# Side-chain edits at a nanobody–ferredoxin interface

A surface that mixes exposed hydrophobic side chains with carboxylates poses a chemical problem: a binder must cover the former without stripping the latter of polar partners. The target here, a 2Fe-2S ferredoxin from Aphanothecaceae, presents such a site.

Target sequence: MSRTPKIDETFSVTLINEKRDLDKTILVSEREIILDIAEQEQLKLPYSCRAGACIDCLGKVVKGQVDQSEKALEFLKPDELKAGYVLLCACSPRSDCVIETHQAEELFGED

Starting nanobody sequence: QVKLQESGGGLVQPGESLTLSCAVSVRMRRIIRAGWYRQAPGKQREMVASIARNDRTEYLDSVKGRFTVSRDNTKNTVKLQMNSLKPEDTAIYYCNALIYLRGGSTDYWGQGTQVTVSS

Here is the predicted structure of the unmutated complex.
């Protein structure tokens, strides 16, 4: 059976971060941006609008599928994409998902 | 402190070439994207060329085929090769970089370098 969602289908997106005691599930449709809905649900996730593309909003998909914009693909390297990194400001769910938040700190390490 | 320092500007004749360089004081791995903007008197600053951390490039339509942006990770520089220069390329050219430091990304700008193409 196909698990491909219809355009209006809504998915559970679980946002986790152990260090920040974050474990919150939000409902996001296939057409909505995960960060936008998280913000509407009063979650304070990192982002930066100054550059038009936010590495600050980096997450990592643990389970499930998302679709990322072409802009997000410009900023992420192929090995990062394979590892499951996503830009929460530029992606929408394609299934129920579990996503780790605040991953930019991990990706770049200490200064 | 992050510093961007441009060099290579000057006065040239139409059809000549210039290479602009931008020295960046952080390691290139921290640069999310870098590039060049220009501003002529009385006009808005416009993006000329950019290079992202995955080496994808983008160019202003009017400079495609004439300008090439690149980076040198060994020298921590971003370069703009400008060929077949025209009077309409006359502007102050600014280096720009989006850099991730201390938990966030921020755009940084150089002071600019003048490029003048005589008519």
């Amino acid at each position: 059976m196909s698990r491909t969602p219809k355009i209006d289908e809504t998915f559970s997106v679980t946002l986790i971060n152990e260090k920040r005691d974050l474990d919150k599930t939000i409902l996001v449709s296939e057409r909505e941006i995960i960060l936008d809905i998280a913000e509407q649900e009063q979650l304070k996730l990192p982002y930066s609008c100054r550059a038009g593309a936010c590495i600050d909003c980096l997450g990592k998909v643990v389970k499930g599928q998302v679709d990322q914009s072409e802009k997000a693909l410009e900023f992420l390297k192929p090995d990062e994409l394979k590892a499951g990194y996503v830009l929460l400001c530029a992606c929408s769910p394609r299934s129920d998902c579990v996503i780790e938040t605040h991953q930019a700190e991990e990706l770049f390490g200490e200064d | 402190q992050v510093k961007l320092q441009e060099s290579g500007g000057g006065l040239v004749q139409p059809g000549e070439s210039l290479t602009l360089s931008c020295a960046v004081s952080v390691r290139m791995r921290r640069i999310i994207r870098a590039g060049w903007y220009r501003q002529a008197p009385g006009k808005q600053r416009e993006m000329v060329a950019s290079i992202a951390r995955n080496d994808r490039t983008e160019y202003l339509d009017s400079v495609k085929g004439r300008f090439t942006v690149s980076r040198d990770n060994t020298k921590n520089t971003v370069k703009l090769q400008m060929n077949s220069l025209k009077p309409e390329d006359t502007a102050i050219y600014y280096c720009n970089a989006l850099i991730y430091l201390r938990g966030g990304s921020t755009d940084y700008w150089g002071q600019g370098t003048q490029v003048t193409v005589s008519s």

Numbering is sequential along each chain and follows no antibody scheme. All structures and outcomes are model predictions, untested by experiment.

Initially, the binder's Ile32 and Tyr100 lie against target Ile55 and Phe108. Binder Arg53 reaches target Phe75 and Glu80, and binder Ser105 hydrogen-bonds to target Asp56. Each step edits the working design, the best one so far.

## The surface around target Phe75

Step 1 changes binder Ala52 to Leu in CDR2, which is predicted to strengthen the association. Alanine has no consistent contact, whereas leucine rests against target Phe75, probably burying more of its ring. Leu52 is carried forward.

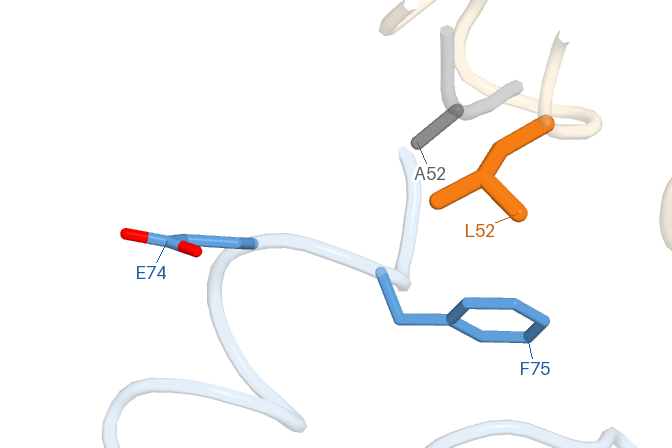
Ala52 to Leu is shown near target Glu74 and Phe75, with the old side chain gray, the new one orange and target residues blue. These views use one predicted model apiece and draw its polar contacts as dashes; the text follows the consensus of the predictions, so the two can differ.

Step 2 combines Ile32 to Thr in CDR1 with Gly104 to Arg in CDR3; this variant should bind about as well as the working design. Threonine preserves isoleucine's contacts with target Ile55 and Phe75, while arginine, like glycine, only grazes target Asp56. Neither edit is kept.

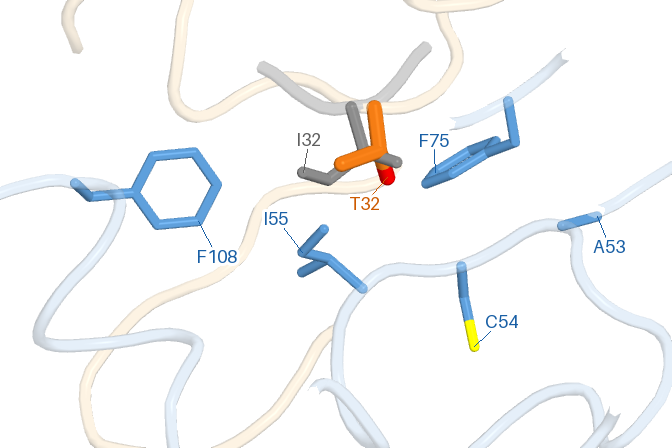
Ile32 to Thr is shown with target Ile55, Phe75 and Phe108.

Step 3 pairs Arg53 to Phe with Gly103 to Asp, which seems to hurt predicted binding greatly. No reliable bound arrangement emerges. Phenylalanine cannot reproduce the salt bridge from Arg53 to target Glu80, and aspartate brings negative charge toward an acidic site, so either could be responsible. Both are discarded.

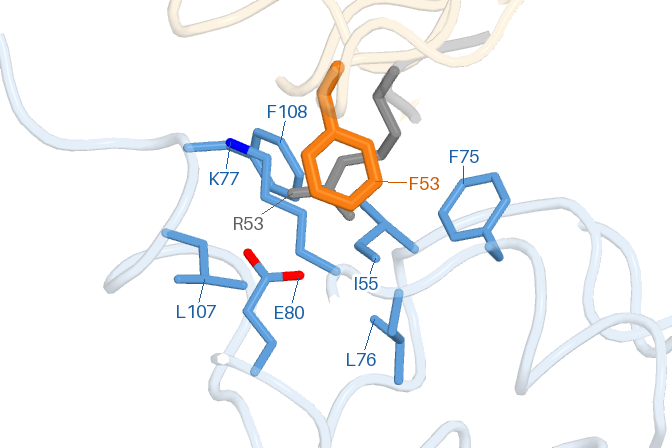
Arg53 to Phe is shown with target Phe75, Lys77 and Glu80.

In step 4, Ile32 to Thr alone leaves the modelled binder about as sticky as before. The smaller, similarly branched side chain still meets target Ile55 and Phe75, and is not adopted. Comparison with step 2 suggests that Arg104 also matters little.

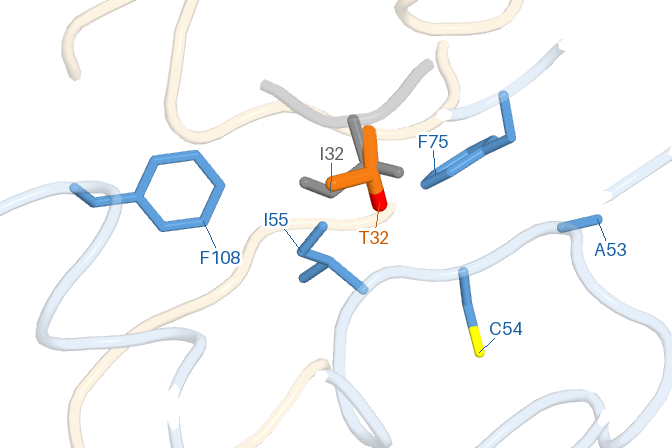
Ile32 to Thr is shown beside target Cys54, Ile55 and Phe75.

In step 5, the binder bearing Arg53 to Tyr and Gly104 to Arg is expected to engage the target more tightly. Arg53 pairs with target Glu80 but sits near the positive target Lys77. Tyrosine hydrogen-bonds to Glu80 and the Phe75 backbone, and lies against Phe75, Lys77 and Phe108, although binder Arg30 loses its packing against Phe108.

Arg104 remains marginal and previously appeared neutral, so tyrosine is the likelier contributor, plausibly by satisfying Glu80 without repelling Lys77. Both edits join the working design.

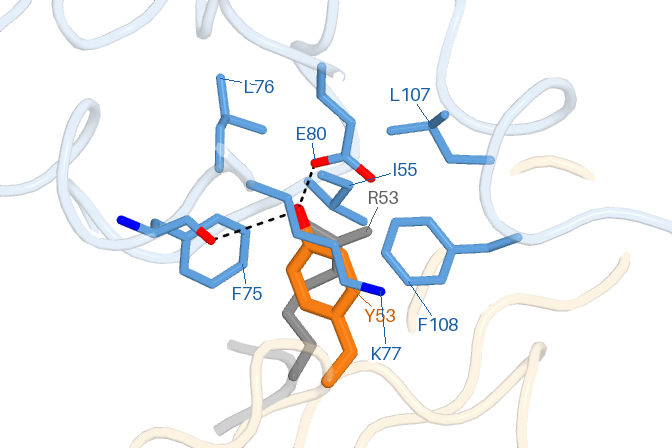
Arg53 to Tyr is shown among target Phe75, Lys77, Glu80 and Phe108.

## The target's C-terminal segment and Asp56

In step 6, Arg29 to His in CDR1 with Ser105 to Gly in CDR3 reduces predicted binding. Histidine retains the hydrogen bond to the target Gly109 backbone and adds contact with Phe108. Glycine keeps the backbone bond to target Asp56 but loses the serine side-chain bond, a possible cost that this pair cannot isolate. Neither is retained.

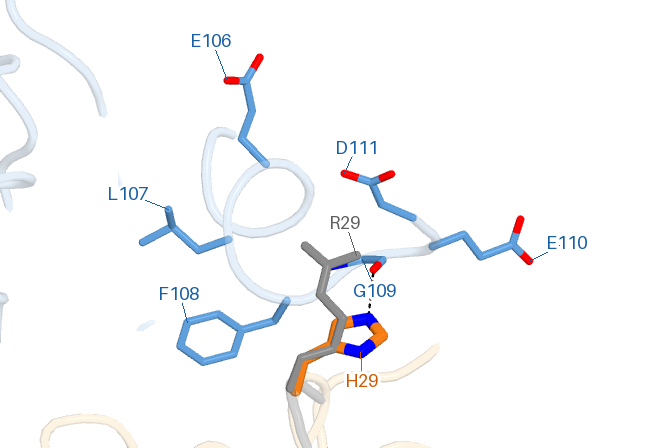
Arg29 to His is shown with target Phe108 and Gly109.

Step 7, Ser105 to Arg, sharply weakens the computed association and is rejected. Serine bonds to target Asp56 through both backbone and side chain, whereas the arginine variant has no dependable placement. Despite its complementary charge, arginine may be too large for this close contact.

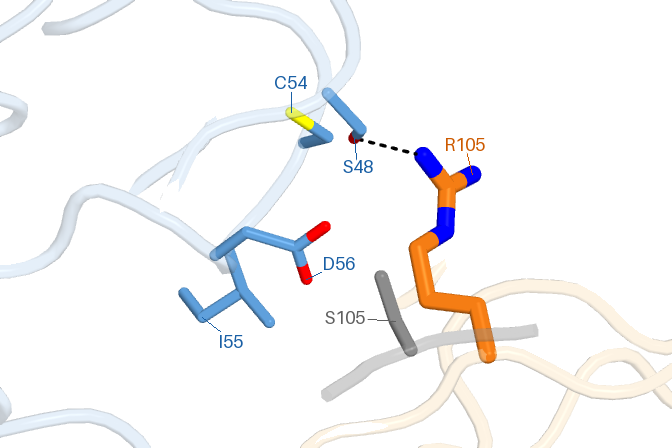
Ser105 to Arg is shown near target Ser48, Ile55 and Asp56.

The step 8 variant, Arg29 to Lys with Asn54 to Leu in CDR2, should bind far less tightly. Binder Asn54 hydrogen-bonds to the backbone of target Glu74 and Phe75, which a leucine side chain cannot do. With no credible complex to inspect, however, the effect of shortening Arg29 cannot be separated. Both edits are dropped.

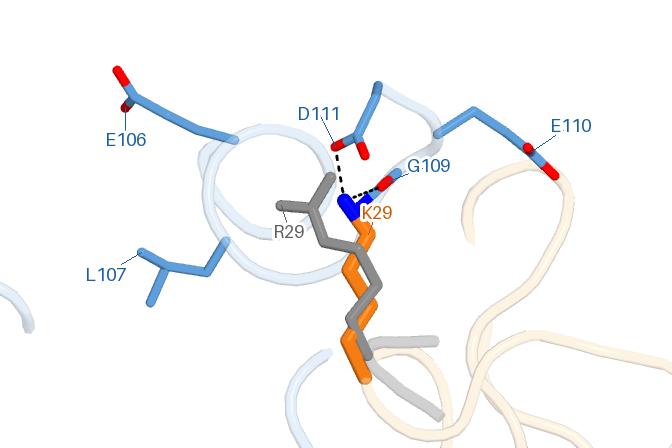
Arg29 to Lys is shown with target Glu106, Leu107 and Gly109.

Step 9, Asn54 to Gly with Ser105 to Glu, seems to hurt in the prediction. Gly54 keeps only a backbone bond to target Phe75, giving up Glu74 and Lys77. Glu105 on the binder bonds to the backbone of target Ile55 and Asp56, but brings its charge close to that of Asp56. Lost contacts and repulsion may both contribute, and the working design stands.

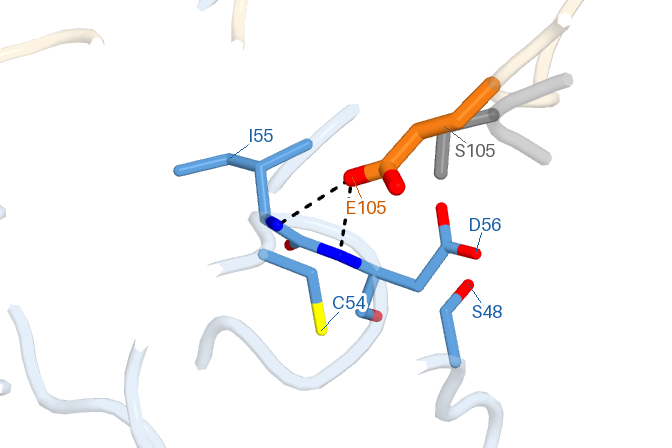
Ser105 to Glu is shown beside target Cys54, Ile55 and Asp56.

## The target stretch from Glu74 to Glu80

In step 10, Ile32 to Gln with Tyr53 to Phe renders the modelled binder much less sticky, with no well-defined binding position. Phenylalanine lacks the hydroxyl that can bond to target Glu80, while glutamine puts a longer, polar group among target Ile55, Phe75 and Phe108. Both Phe53 variants fare badly, but each carries another edit, so the hydroxyl's importance remains an inference. The pair is discarded.

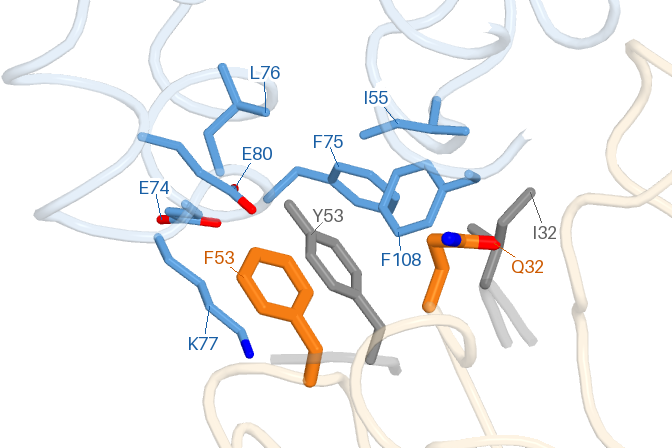
Tyr53 to Phe and Ile32 to Gln are shown with target Ile55, Phe75, Glu80 and Phe108.

In step 11, the binder bearing Asn54 to His is predicted to engage the target less tightly. Histidine keeps the Phe75 backbone bond and the Lys77 contact, but loses the bond to the target Glu74 backbone. That loss may outweigh new contacts from binder Leu98 to target Cys54 and binder Ser105 to target Ser48. Asn54 stays.

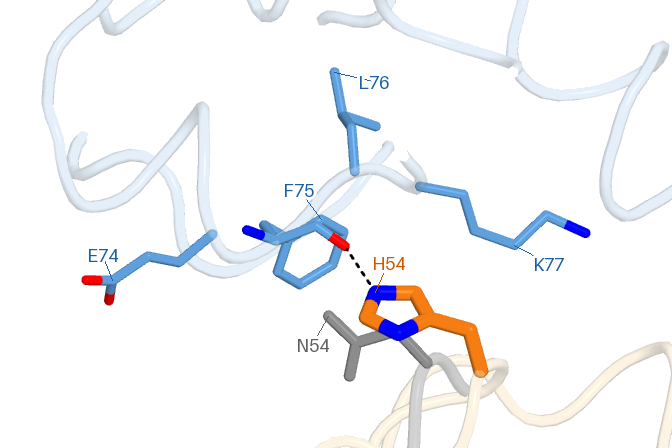
Asn54 to His is shown with target Glu74, Phe75 and Lys77.

In step 12, Ile32 to Thr with Asn54 to Tyr greatly boosts predicted binding. Thr32 maintains contact with target Ile55, Phe75 and Phe108. Tyr54 gives up the Phe75 backbone bond but keeps the one to Glu74, and spreads across target Leu76, Lys77 and Pro78. Elsewhere, binder Tyr53 bonds to the Lys77 backbone, Tyr100 bonds to target Glu105, and Leu98 meets target Cys54.

Thr32 was neutral earlier, which points toward the broad tyrosine ring, although Tyr54 is never tested alone. Both edits are carried forward.

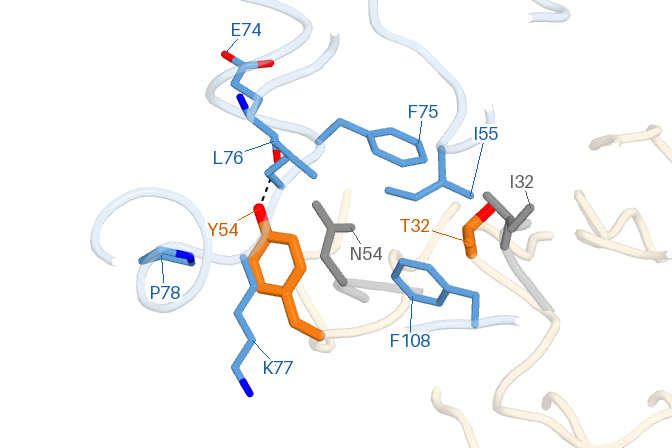
Asn54 to Tyr and Ile32 to Thr are shown with target Ile55, Glu74, Leu76, Lys77 and Pro78.

## CDR1 and CDR3 around target Phe108

Step 13, Arg29 to Lys with Arg30 to Ser, does not appreciably alter the computed association. Lys29 still lies against target Phe108, exchanging backbone bonds to Glu106 and Leu107 for one to Gly109. Ser30 loses the packing against Gly109 and only brushes Phe108 and Glu110, while binder Leu101 gains contact with Glu110. The pair is not kept, but the tolerance of lysine here suggests that Leu54 was the larger problem in step 8.

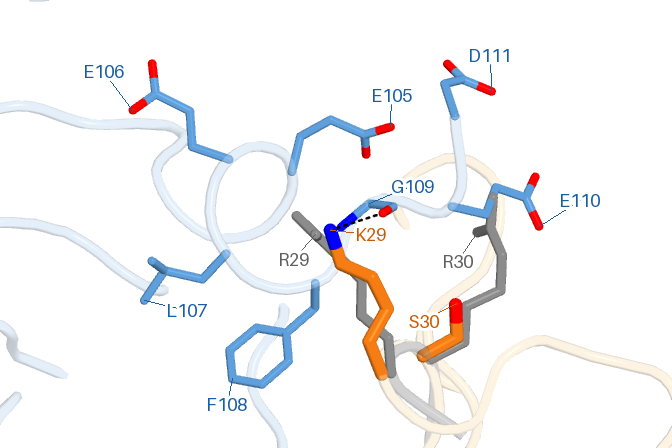
Arg29 to Lys and Arg30 to Ser are shown along target Glu106 to Glu110.

The step 14 variant, Arg30 to Ser with Thr32 to Ile, should bind less tightly. Ser30 again makes only glancing contact, and isoleucine touches the same target residues as threonine. Binder Ser105 gains a bond to target Ser48, but Arg29 loses contact with target Phe108 and Tyr100 with target Asp56. Thr32 may therefore matter more in this background, though the contacts do not settle which edit is responsible. Neither is adopted.

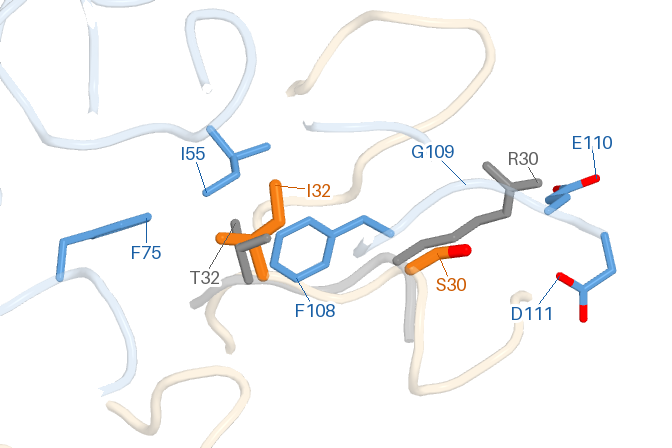
Thr32 to Ile and Arg30 to Ser are shown with target Ile55, Phe75, Phe108 and Gly109.

Step 15, Gly103 to Met, seems to do little to predicted binding. Glycine skims target Asp56 and Glu105, whereas methionine reaches target Arg20 and His102. These peripheral contacts apparently add little, and Gly103 remains.

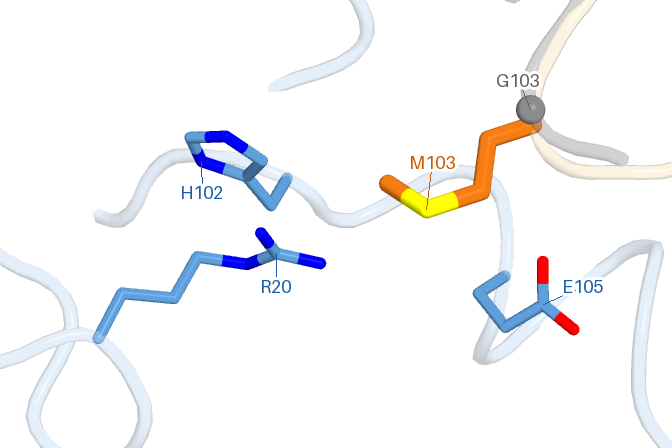
Gly103 to Met is shown with target Arg20, His102 and Glu105.

In step 16, Leu98 to Ile with Tyr100 to Arg renders the binder far less sticky in the model. Ile98 loses contact with target Cys54. Arg100 forms salt bridges with target Asp56 and Glu105, but forfeits tyrosine's packing against Ile55, Ala104 and Phe108. Binder Arg29 also loses its contacts, while Arg30 gains target Asp111 and Tyr54 gains Phe75. Charge pairing apparently fails to replace the lost packing, though the edits are not separated. Both are rejected.

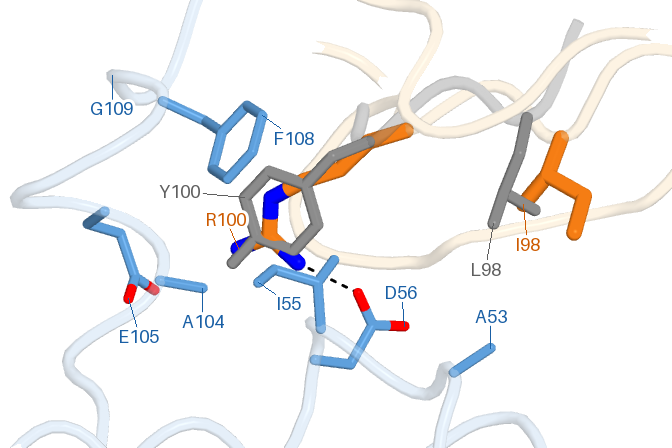
Tyr100 to Arg and Leu98 to Ile are shown with target Ile55, Asp56, Glu105 and Phe108.

## What the site favors

The best design comes from step 12 and carries Thr32, Leu52, Tyr53, Tyr54 and Arg104. It is predicted to bind far better than the start, with a confidently modelled interface.

Final sequence: QVKLQESGGGLVQPGESLTLSCAVSVRMRRITRAGWYRQAPGKQREMVASILYYDRTEYLDSVKGRFTVSRDNTKNTVKLQMNSLKPEDTAIYYCNALIYLRGRSTDYWGQGTQVTVSS

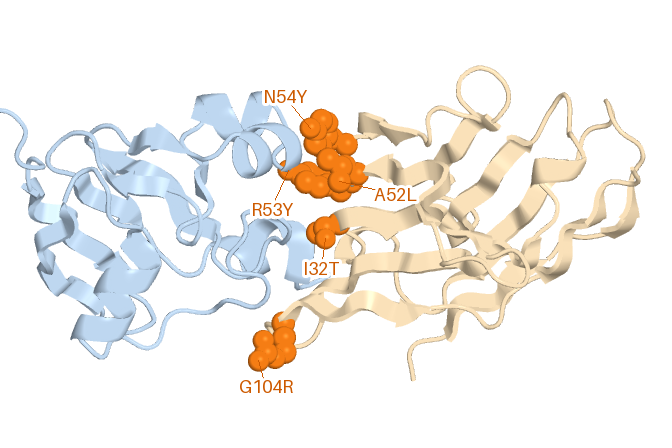
The final complex is shown with the target pale blue, the binder pale orange and side chains that differ from the start as orange spheres.

The predictions favor covering target Ile55, Phe75 and Phe108 with a compact branched residue at binder position 32, leucine at 52 and tyrosines at 53 and 100. Those tyrosines combine packing with hydrogen bonds to target Glu80 and Glu105. Position 54 appears to suit a broad ring that reaches target Pro78 while preserving the Glu74 backbone bond. Position 105 favors a small hydrogen-bonding serine beside target Asp56, and Leu98 supplies contact with target Cys54.

Binder positions 29, 30, 103 and 104 tolerate some substitutions. The predictions argue against bulky charged residues at 105 and, less conclusively, against removing the Tyr53 hydroxyl or trading the Tyr100 ring for salt bridges, however acidic the target.